A tryptophan, the only one in its chain, sits in a loop at the binding site of our target, a RelE/StbE family addiction module toxin from Bacillota. Most of the site lies on helices, where charged and nonpolar side chains mingle.

The target sequence: MCYRQGMEKPKFDFIRRKDGSSEFEDFLNSIPEKDAAKLLAVIKRSEEHGLLVAQRMEWVKKLDSDLYELRSKVGSNIQRAIYFQKVGNEYLITHGFTKKQQRTPRSEIEHARRMREEYEKGNNYE

The starting minibinder, 65 residues long: ENYDEVDKAFAKIKRMSTDELKRTLAILEQMKEYYASRGLDFSVDGNRVEILIAHAKWLLKKRAQ

Modelled complex:
């Protein structure tokens, strides 16, 4: 039997502005309640079942080397939330967006990258 | 995906008082635990319960603001 280290289940949180507000919460308030509830359920289920299961279920997908997305839909309404690894099993969601195109727009990826950089420098975000 | 049943549940949950919603959330959490214990957490009913839990929690958070 191979000796193996267990994988810790992820814990998601939201990047917050200095005043405590969250771009991701603003997004959730801007979309239909069913869409927001579904995305929140996907986040919770990813925490409960781990990222290997979440990847297999297509709840998460890698975007580039250090950025990932959480994925949900209700009918034709497609929602995404971009996140990155903070430390260990802790992950931070930068923001969400409604997907209008087949691929995640480069602008959304660049937005998330800037938010991560600002967070890591201690500027604008906590 | 049972679109009509989820929509009906959403409408009912929105009309609940905060006390009713807290009690309903407790029941939904028990249902989730029951489905998980039987290997049914990925079933249609298990998925529906997860969505309703998320909705109830979101409403409670918004009401607290």

Every structure and binding effect here is computed, and none is an experimental measurement. Each mutant is built on the working design, the best variant so far, and compared with it; replacements are always in the binder.

Problem: Phe10, in the first helix, rests against target Lys34 and Ala37. What happens on changing Phe10 to Asp?

Solution: The replacement is computed to be strongly unfavorable, and no reliable bound arrangement emerges. A short, charged side chain probably cannot stand in for a ring covering nonpolar surface, even with a lysine nearby. Phe10 stays.

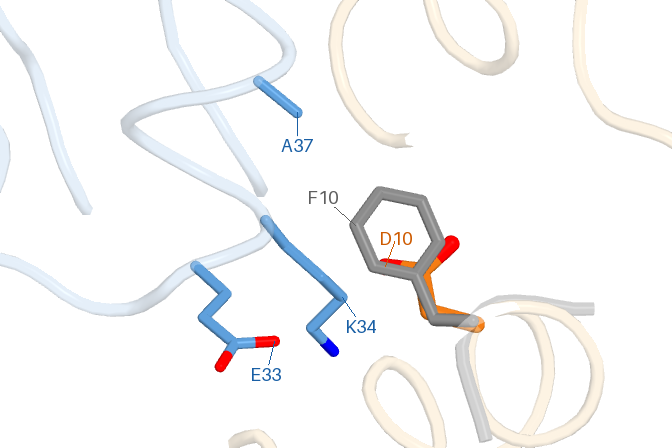
Phe10 to Asp, overlaid on the earlier pose near target Glu33, Lys34 and Ala37, with the old side chain gray, the new one orange and target residues blue. Each close-up shows one of several predicted models, with close polar atoms joined by dashes; the discussion ignores those that don't recur across predictions.

Problem: The binder's loop residue Phe42 nestles among target Arg45, His49, Met57 and Trp59. How does Phe42 to Tyr fare?

Solution: It is computed to be unfavorable and is set aside. The complex cannot be modelled with confidence, so we can only infer that the added hydroxyl is awkward to fit or costly to bury.

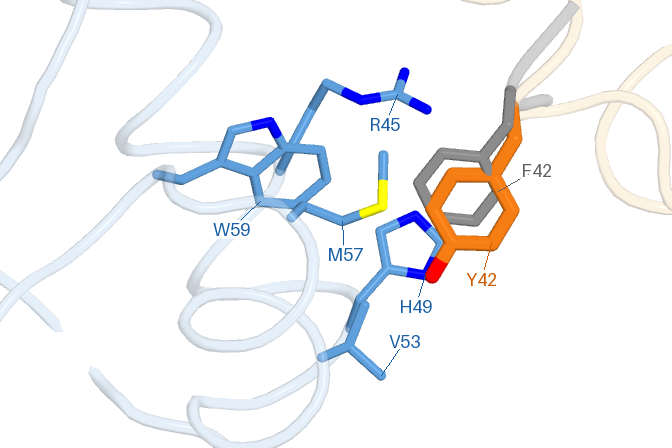
Phe42 to Tyr, with target Arg45, His49, Val53, Met57 and Trp59.

Problem: Next door, Asp41 makes a backbone hydrogen bond with target Arg45 and also hydrogen-bonds to target His49. What follows from Asp41 to Trp?

Solution: The computed effect is strongly unfavorable, leaving the binder's placement uncertain. The bulky indole may disturb the loop's shape and its polar contacts. We keep Asp41.

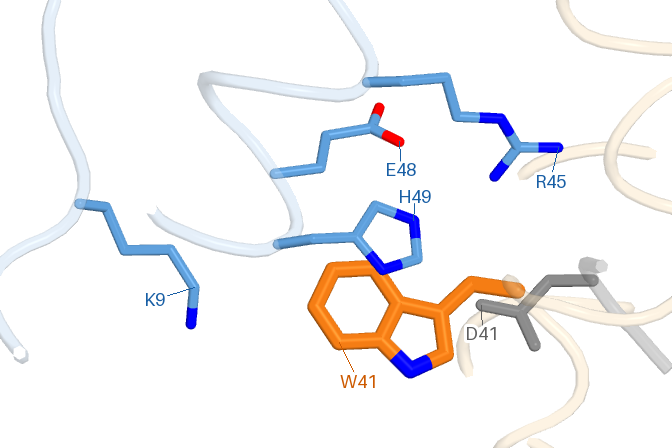
Asp41 to Trp, with target Lys9, Arg45, Glu48 and His49.

Problem: In the third helix, Glu50 lies against target Arg45 and near the like charge of target Glu48, while Lys57 has no lasting partner. What do Glu50 to Ala and Lys57 to Glu do together?

Solution: The pair is computed to be strongly favorable and enters the working design. Ala50 still touches Arg45, and Glu57 forms a salt bridge with target Lys44. Better charge matching is a likely reason, though we cannot divide the credit between the replacements.

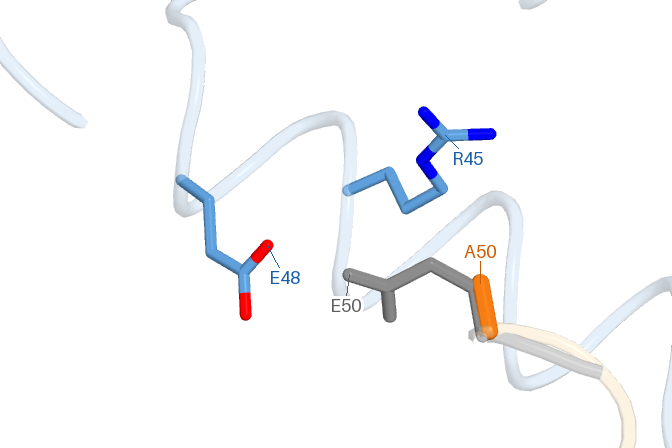
Glu50 to Ala, with target Arg45 and Glu48.

Problem: Return to the binder ring lodged by target Arg45, His49, Met57 and Trp59. What would you expect of Phe42 to Asn?

Solution: This mutant is computed to be strongly unfavorable and is dropped. Asn42 hydrogen-bonds to Arg45, which apparently falls well short of repaying the lost nonpolar packing.

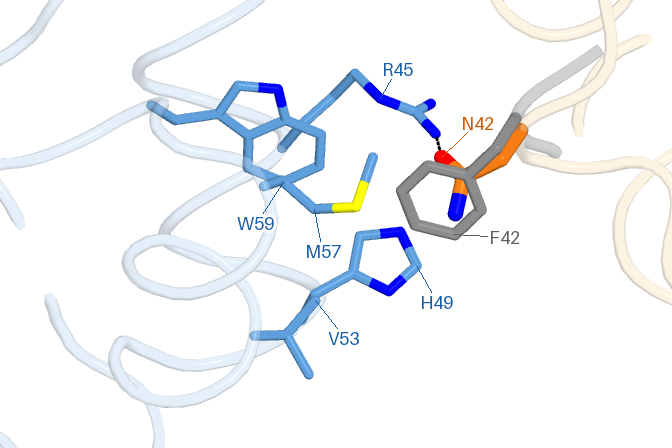
Phe42 to Asn, with target Arg45, His49, Val53, Met57 and Trp59.

Problem: Lys14, in the first helix, leans on target Glu33 and forms a salt bridge with it. What comes of Lys14 to Ala?

Solution: The change is computed to be about neutral, so Lys14 remains. Ala14 makes no persistent contact, which suggests that the bridge is worth little, as is common for ion pairs that compete with water.

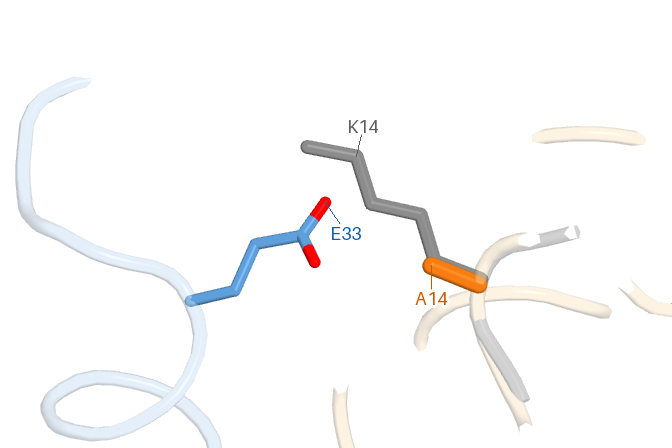
Lys14 to Ala, with target Glu33.

Problem: Lys14 pairs with target Glu33, and Ile51, in the third helix, touches target Lys38. How about Lys14 to Thr with Ile51 to Trp?

Solution: Together they are computed to be strongly unfavorable, and neither is kept. The binder shifts: Thr14 only grazes Glu33, Trp51 finds no stable partner, and binder His55 loses its hydrogen bond to Glu33. Since alanine is tolerated at position 14, crowding by tryptophan is the likelier cause, but it is not tested alone.

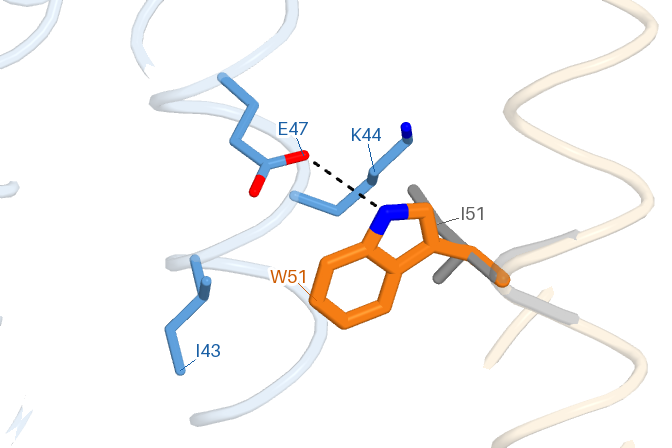
Ile51 to Trp, with the old binder overlaid on the new pose and target Ile43, Lys44 and Glu47 drawn.

Problem: Lys61, in the third helix, forms a salt bridge with target Glu25 but sits near the positive target Arg16. Which way does Lys61 to Tyr go?

Solution: Tyrosine is computed to be favorable and joins the working design. It both hydrogen-bonds to Glu25 and lies against it, while binder His55 trades its hydrogen bond with target Glu33 for packing. Added contact surface and relief from repulsion plausibly outweigh the lost bridge.

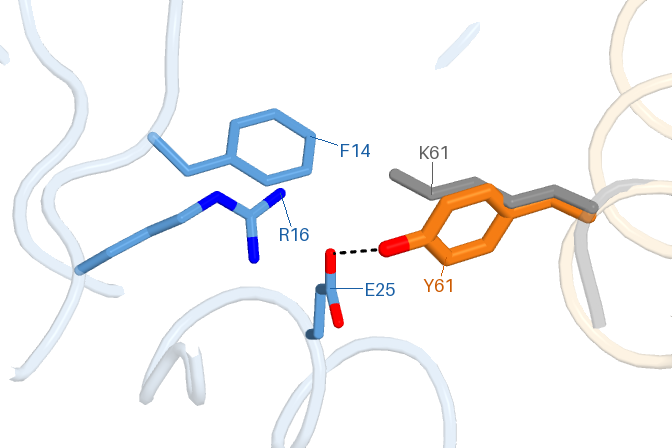
Lys61 to Tyr, with target Phe14, Arg16 and Glu25.

Problem: Lys14 still makes its salt bridge with target Glu33. What does Lys14 to Phe bring?

Solution: The outcome is computed to be unfavorable, and lysine stays. Phe14 does lie against Glu33. Alanine gives up the bridge without evident cost, so the penalty may come from setting a large hydrophobic ring beside a charge.

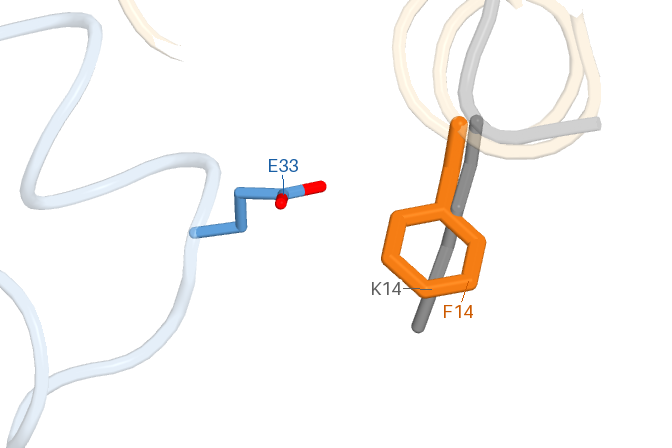
Lys14 to Phe, with target Glu33.

Problem: Tyr61 meets target Glu25 through packing and a hydrogen bond. How does Tyr61 to His compare?

Solution: Histidine is computed to be unfavorable and is not adopted. The hydrogen bond survives but the packing goes, suggesting that the larger ring's surface matters.

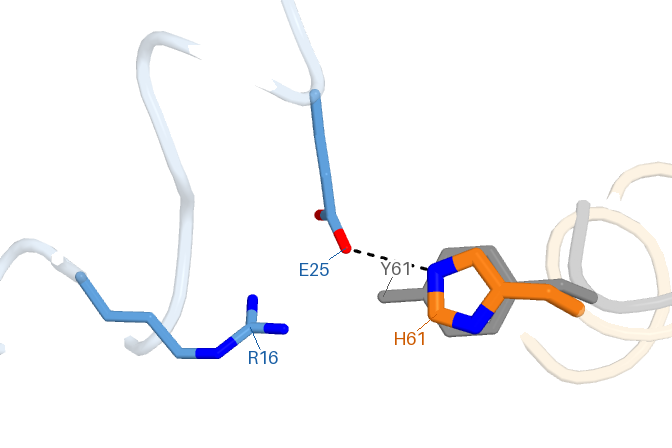
Tyr61 to His, with target Arg16 and Glu25.

Problem: In the working design, Phe42 contacts target Arg45, His49, Val53, Met57 and Trp59. What is the effect of Phe42 to Ala?

Solution: It is computed to be strongly unfavorable, so the ring stays. Ala42 scarcely reaches Arg45 and presumably leaves the nonpolar patch uncovered.

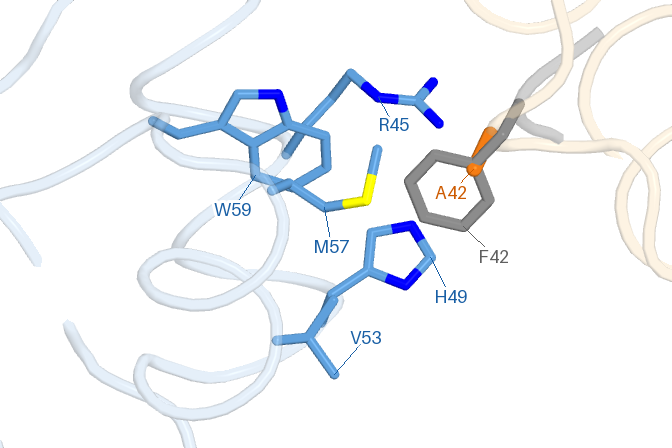
Phe42 to Ala, with target Arg45, His49, Val53, Met57 and Trp59.

Problem: Asn47, in the third helix, hydrogen-bonds to target Arg45, and Tyr61 engages target Glu25. What if Asn47 to Tyr accompanies Tyr61 to His?

Solution: We leave this mutant behind, as it is computed to be unfavorable. Tyr47 settles against target Lys38, and His61 retains only the hydrogen bond. Among other shifts, a salt bridge between binder Glu29 and target Lys44 disappears. His61 carries a predicted cost by itself, so the part played by Tyr47 is unclear.

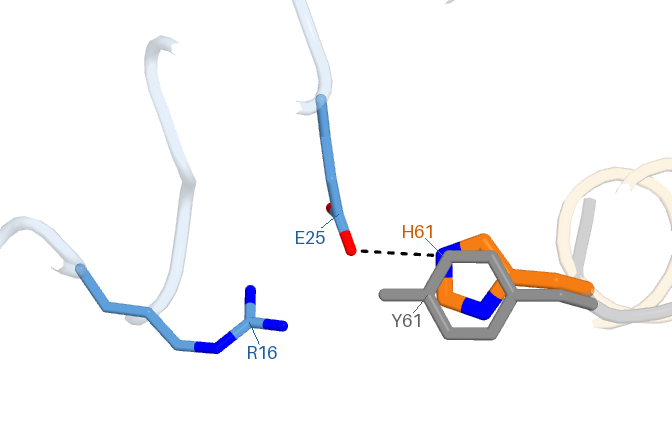
Tyr61 to His within the double mutant, with target Arg16 and Glu25.

Problem: Lys32, in the second helix, forms a salt bridge with target Glu48 while close to the like charge of target Lys44. Where does Lys32 to His lead?

Solution: The computed result is essentially neutral, and Lys32 is retained. His32 hydrogen-bonds to Glu48, binder Glu29 loses its bridge to Lys44, and the contacts of binder Asp41 rearrange. Lost attraction and relieved repulsion may roughly cancel.

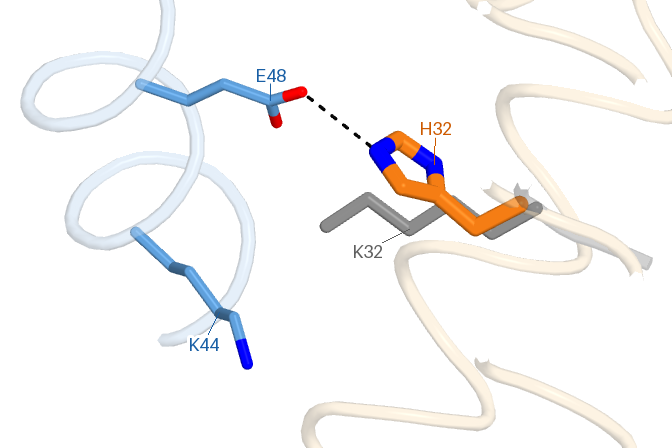
Lys32 to His, with target Lys44 and Glu48.

Problem: Ala50 sits against target Arg45. What do you predict for Ala50 to Asp?

Solution: This is computed to make little difference, so alanine stays. Asp50 keeps the contact and adds a salt bridge to Arg45, but it also approaches the negative target Glu48, which probably offsets the gain.

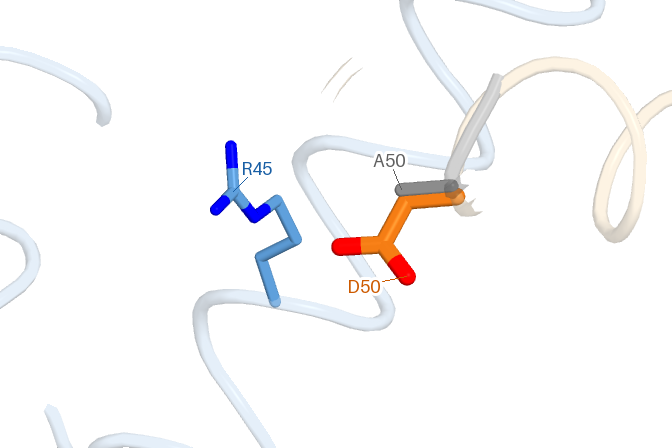
Ala50 to Asp, with target Arg45.

Problem: Asp4, at the start of the first helix, has no regular contact with the target. What results from Asp4 to Pro?

Solution: Proline is computed to be favorable and is carried forward. It merely brushes target Lys34, but binder Glu1 now makes a backbone-to-backbone hydrogen bond with target Gly75, and binder Asn2 and Tyr3 gain backbone hydrogen bonds with Lys34. Proline suits the start of a helix, and its rigidity may steer the preceding residues toward the target.

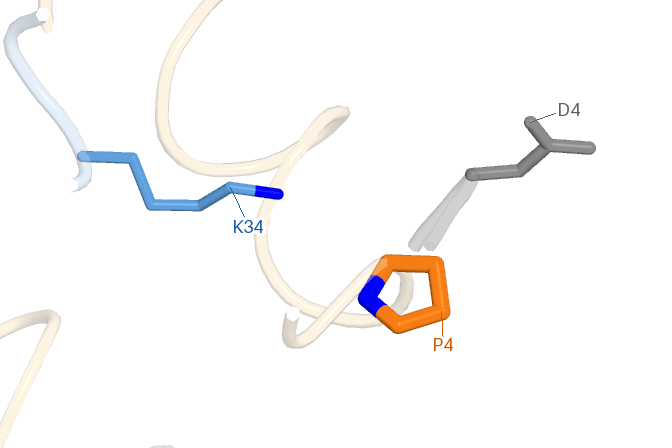
Asp4 to Pro, with the old binder overlaid on the new pose and target Lys34 drawn.

Problem: Tyr3, in the binder's N-terminal loop, hydrogen-bonds with target Lys34 and Lys38 and rests on Lys38 and Val74. Phe42 contacts target Arg45, His49, Met57 and Trp59. How do Tyr3 to Asp and Phe42 to Leu fare together?

Solution: The combination is computed to be unfavorable and is discarded. Asp3 has no lasting contact, Leu42 reaches only His49 and Trp59, and binder Glu1 and Asn2 lose their backbone bonds. Gains elsewhere, including a salt bridge from binder Lys62 to target Glu33, apparently do not compensate. Either replacement could contribute.

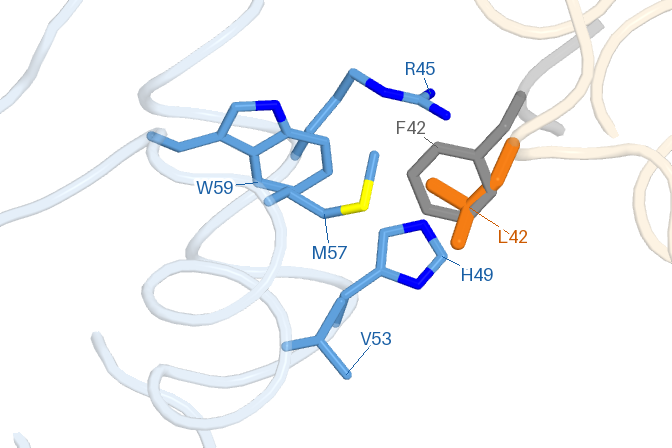
Phe42 to Leu within the double mutant, with target Arg45, His49, Val53, Met57 and Trp59.

Problem: Start again from the ring against target Arg45, His49, Met57 and Trp59. What does Phe42 to Leu do alone?

Solution: On its own it is computed to be strongly unfavorable, and Phe42 remains. Leucine again touches just His49 and Trp59, and the binder's N-terminal backbone bonds vanish. The patch seems to need a flat ring as well as hydrophobicity. The contacts do not clearly explain why the double mutant suffers less.

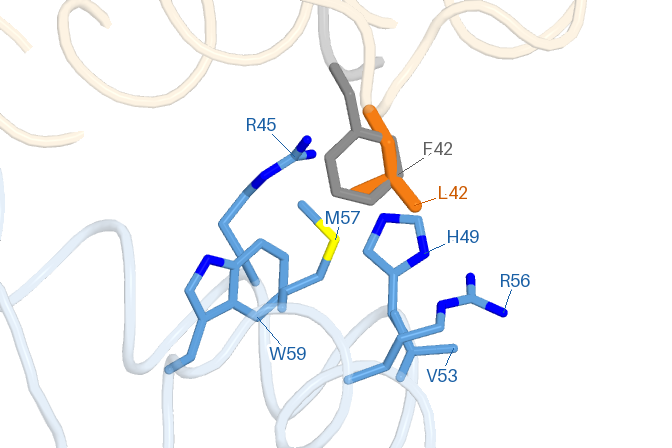
Phe42 to Leu, with target Arg45, His49, Val53, Arg56, Met57 and Trp59.

Problem: Tyr61 now hydrogen-bonds to target Arg16 and Glu25 and lies against the latter. What about Tyr61 to Glu?

Solution: Glutamate is computed to be strongly unfavorable, so tyrosine stays. Glu61 brings its charge close to Glu25 without bridging to Arg16, and some of the binder's N-terminal contacts also go. Repulsion together with lost packing is the likely cause.

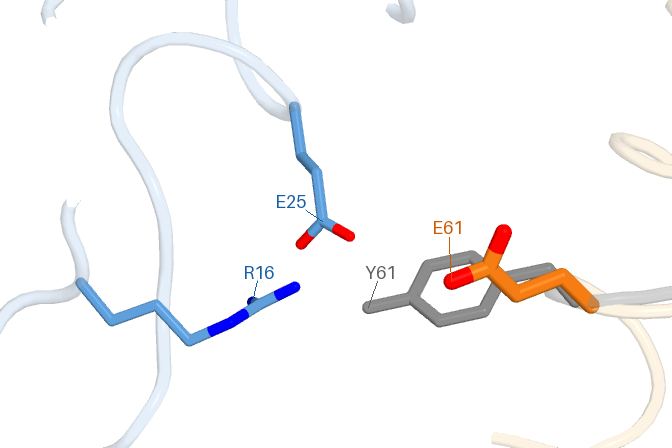
Tyr61 to Glu, with target Arg16 and Glu25.

The best design overall carries Asp4 to Pro, Glu50 to Ala, Lys57 to Glu and Lys61 to Tyr. It is computed to be far more favorable than the start, and its interface is predicted with confidence.

Its sequence: ENYPEVDKAFAKIKRMSTDELKRTLAILEQMKEYYASRGLDFSVDGNRVAILIAHAEWLLYKRAQ

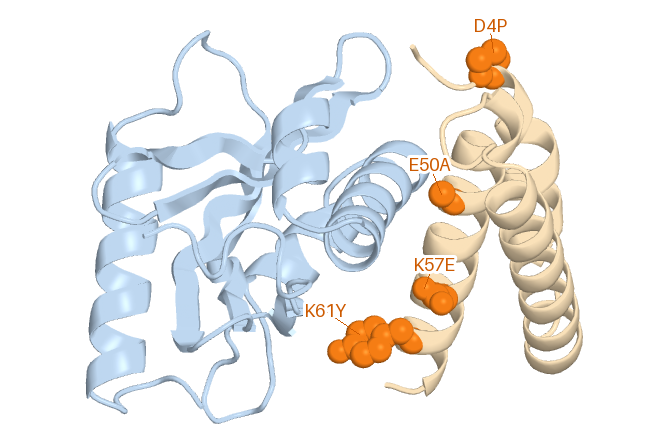
The whole final complex, with the target pale blue, the binder pale orange and the side chains that differ from the start as orange spheres.

So what does this target want from a binder? The predictions favor phenylalanine at binder position 42, against target Arg45, His49, Met57 and Trp59; Tyr, Leu, Asn and Ala all fall short. They also favor keeping Asp41 beside it and Phe10 over target Lys34 and Ala37, although each is compared with only one drastic alternative.

Along the third helix, they favor tyrosine at position 61, which offers packing and hydrogen bonds to the oppositely charged target pair Arg16 and Glu25. They prefer Ala50 together with an acidic Glu57 facing target Lys44, with Asp about as good at position 50. Binder Ala54 and Trp58 cover nonpolar surface around target Leu40, but their contribution is untested. Proline at position 4 is favored, seemingly because it helps the N-terminus reach target Lys34 and Gly75.

The salt bridges from binder Lys14 and Lys32 appear dispensable. What the predictions advise against is an acid at position 10 or 61, a bulky ring at 14, 41 and probably 51, and giving up the phenylalanine that meets the target's lone tryptophan.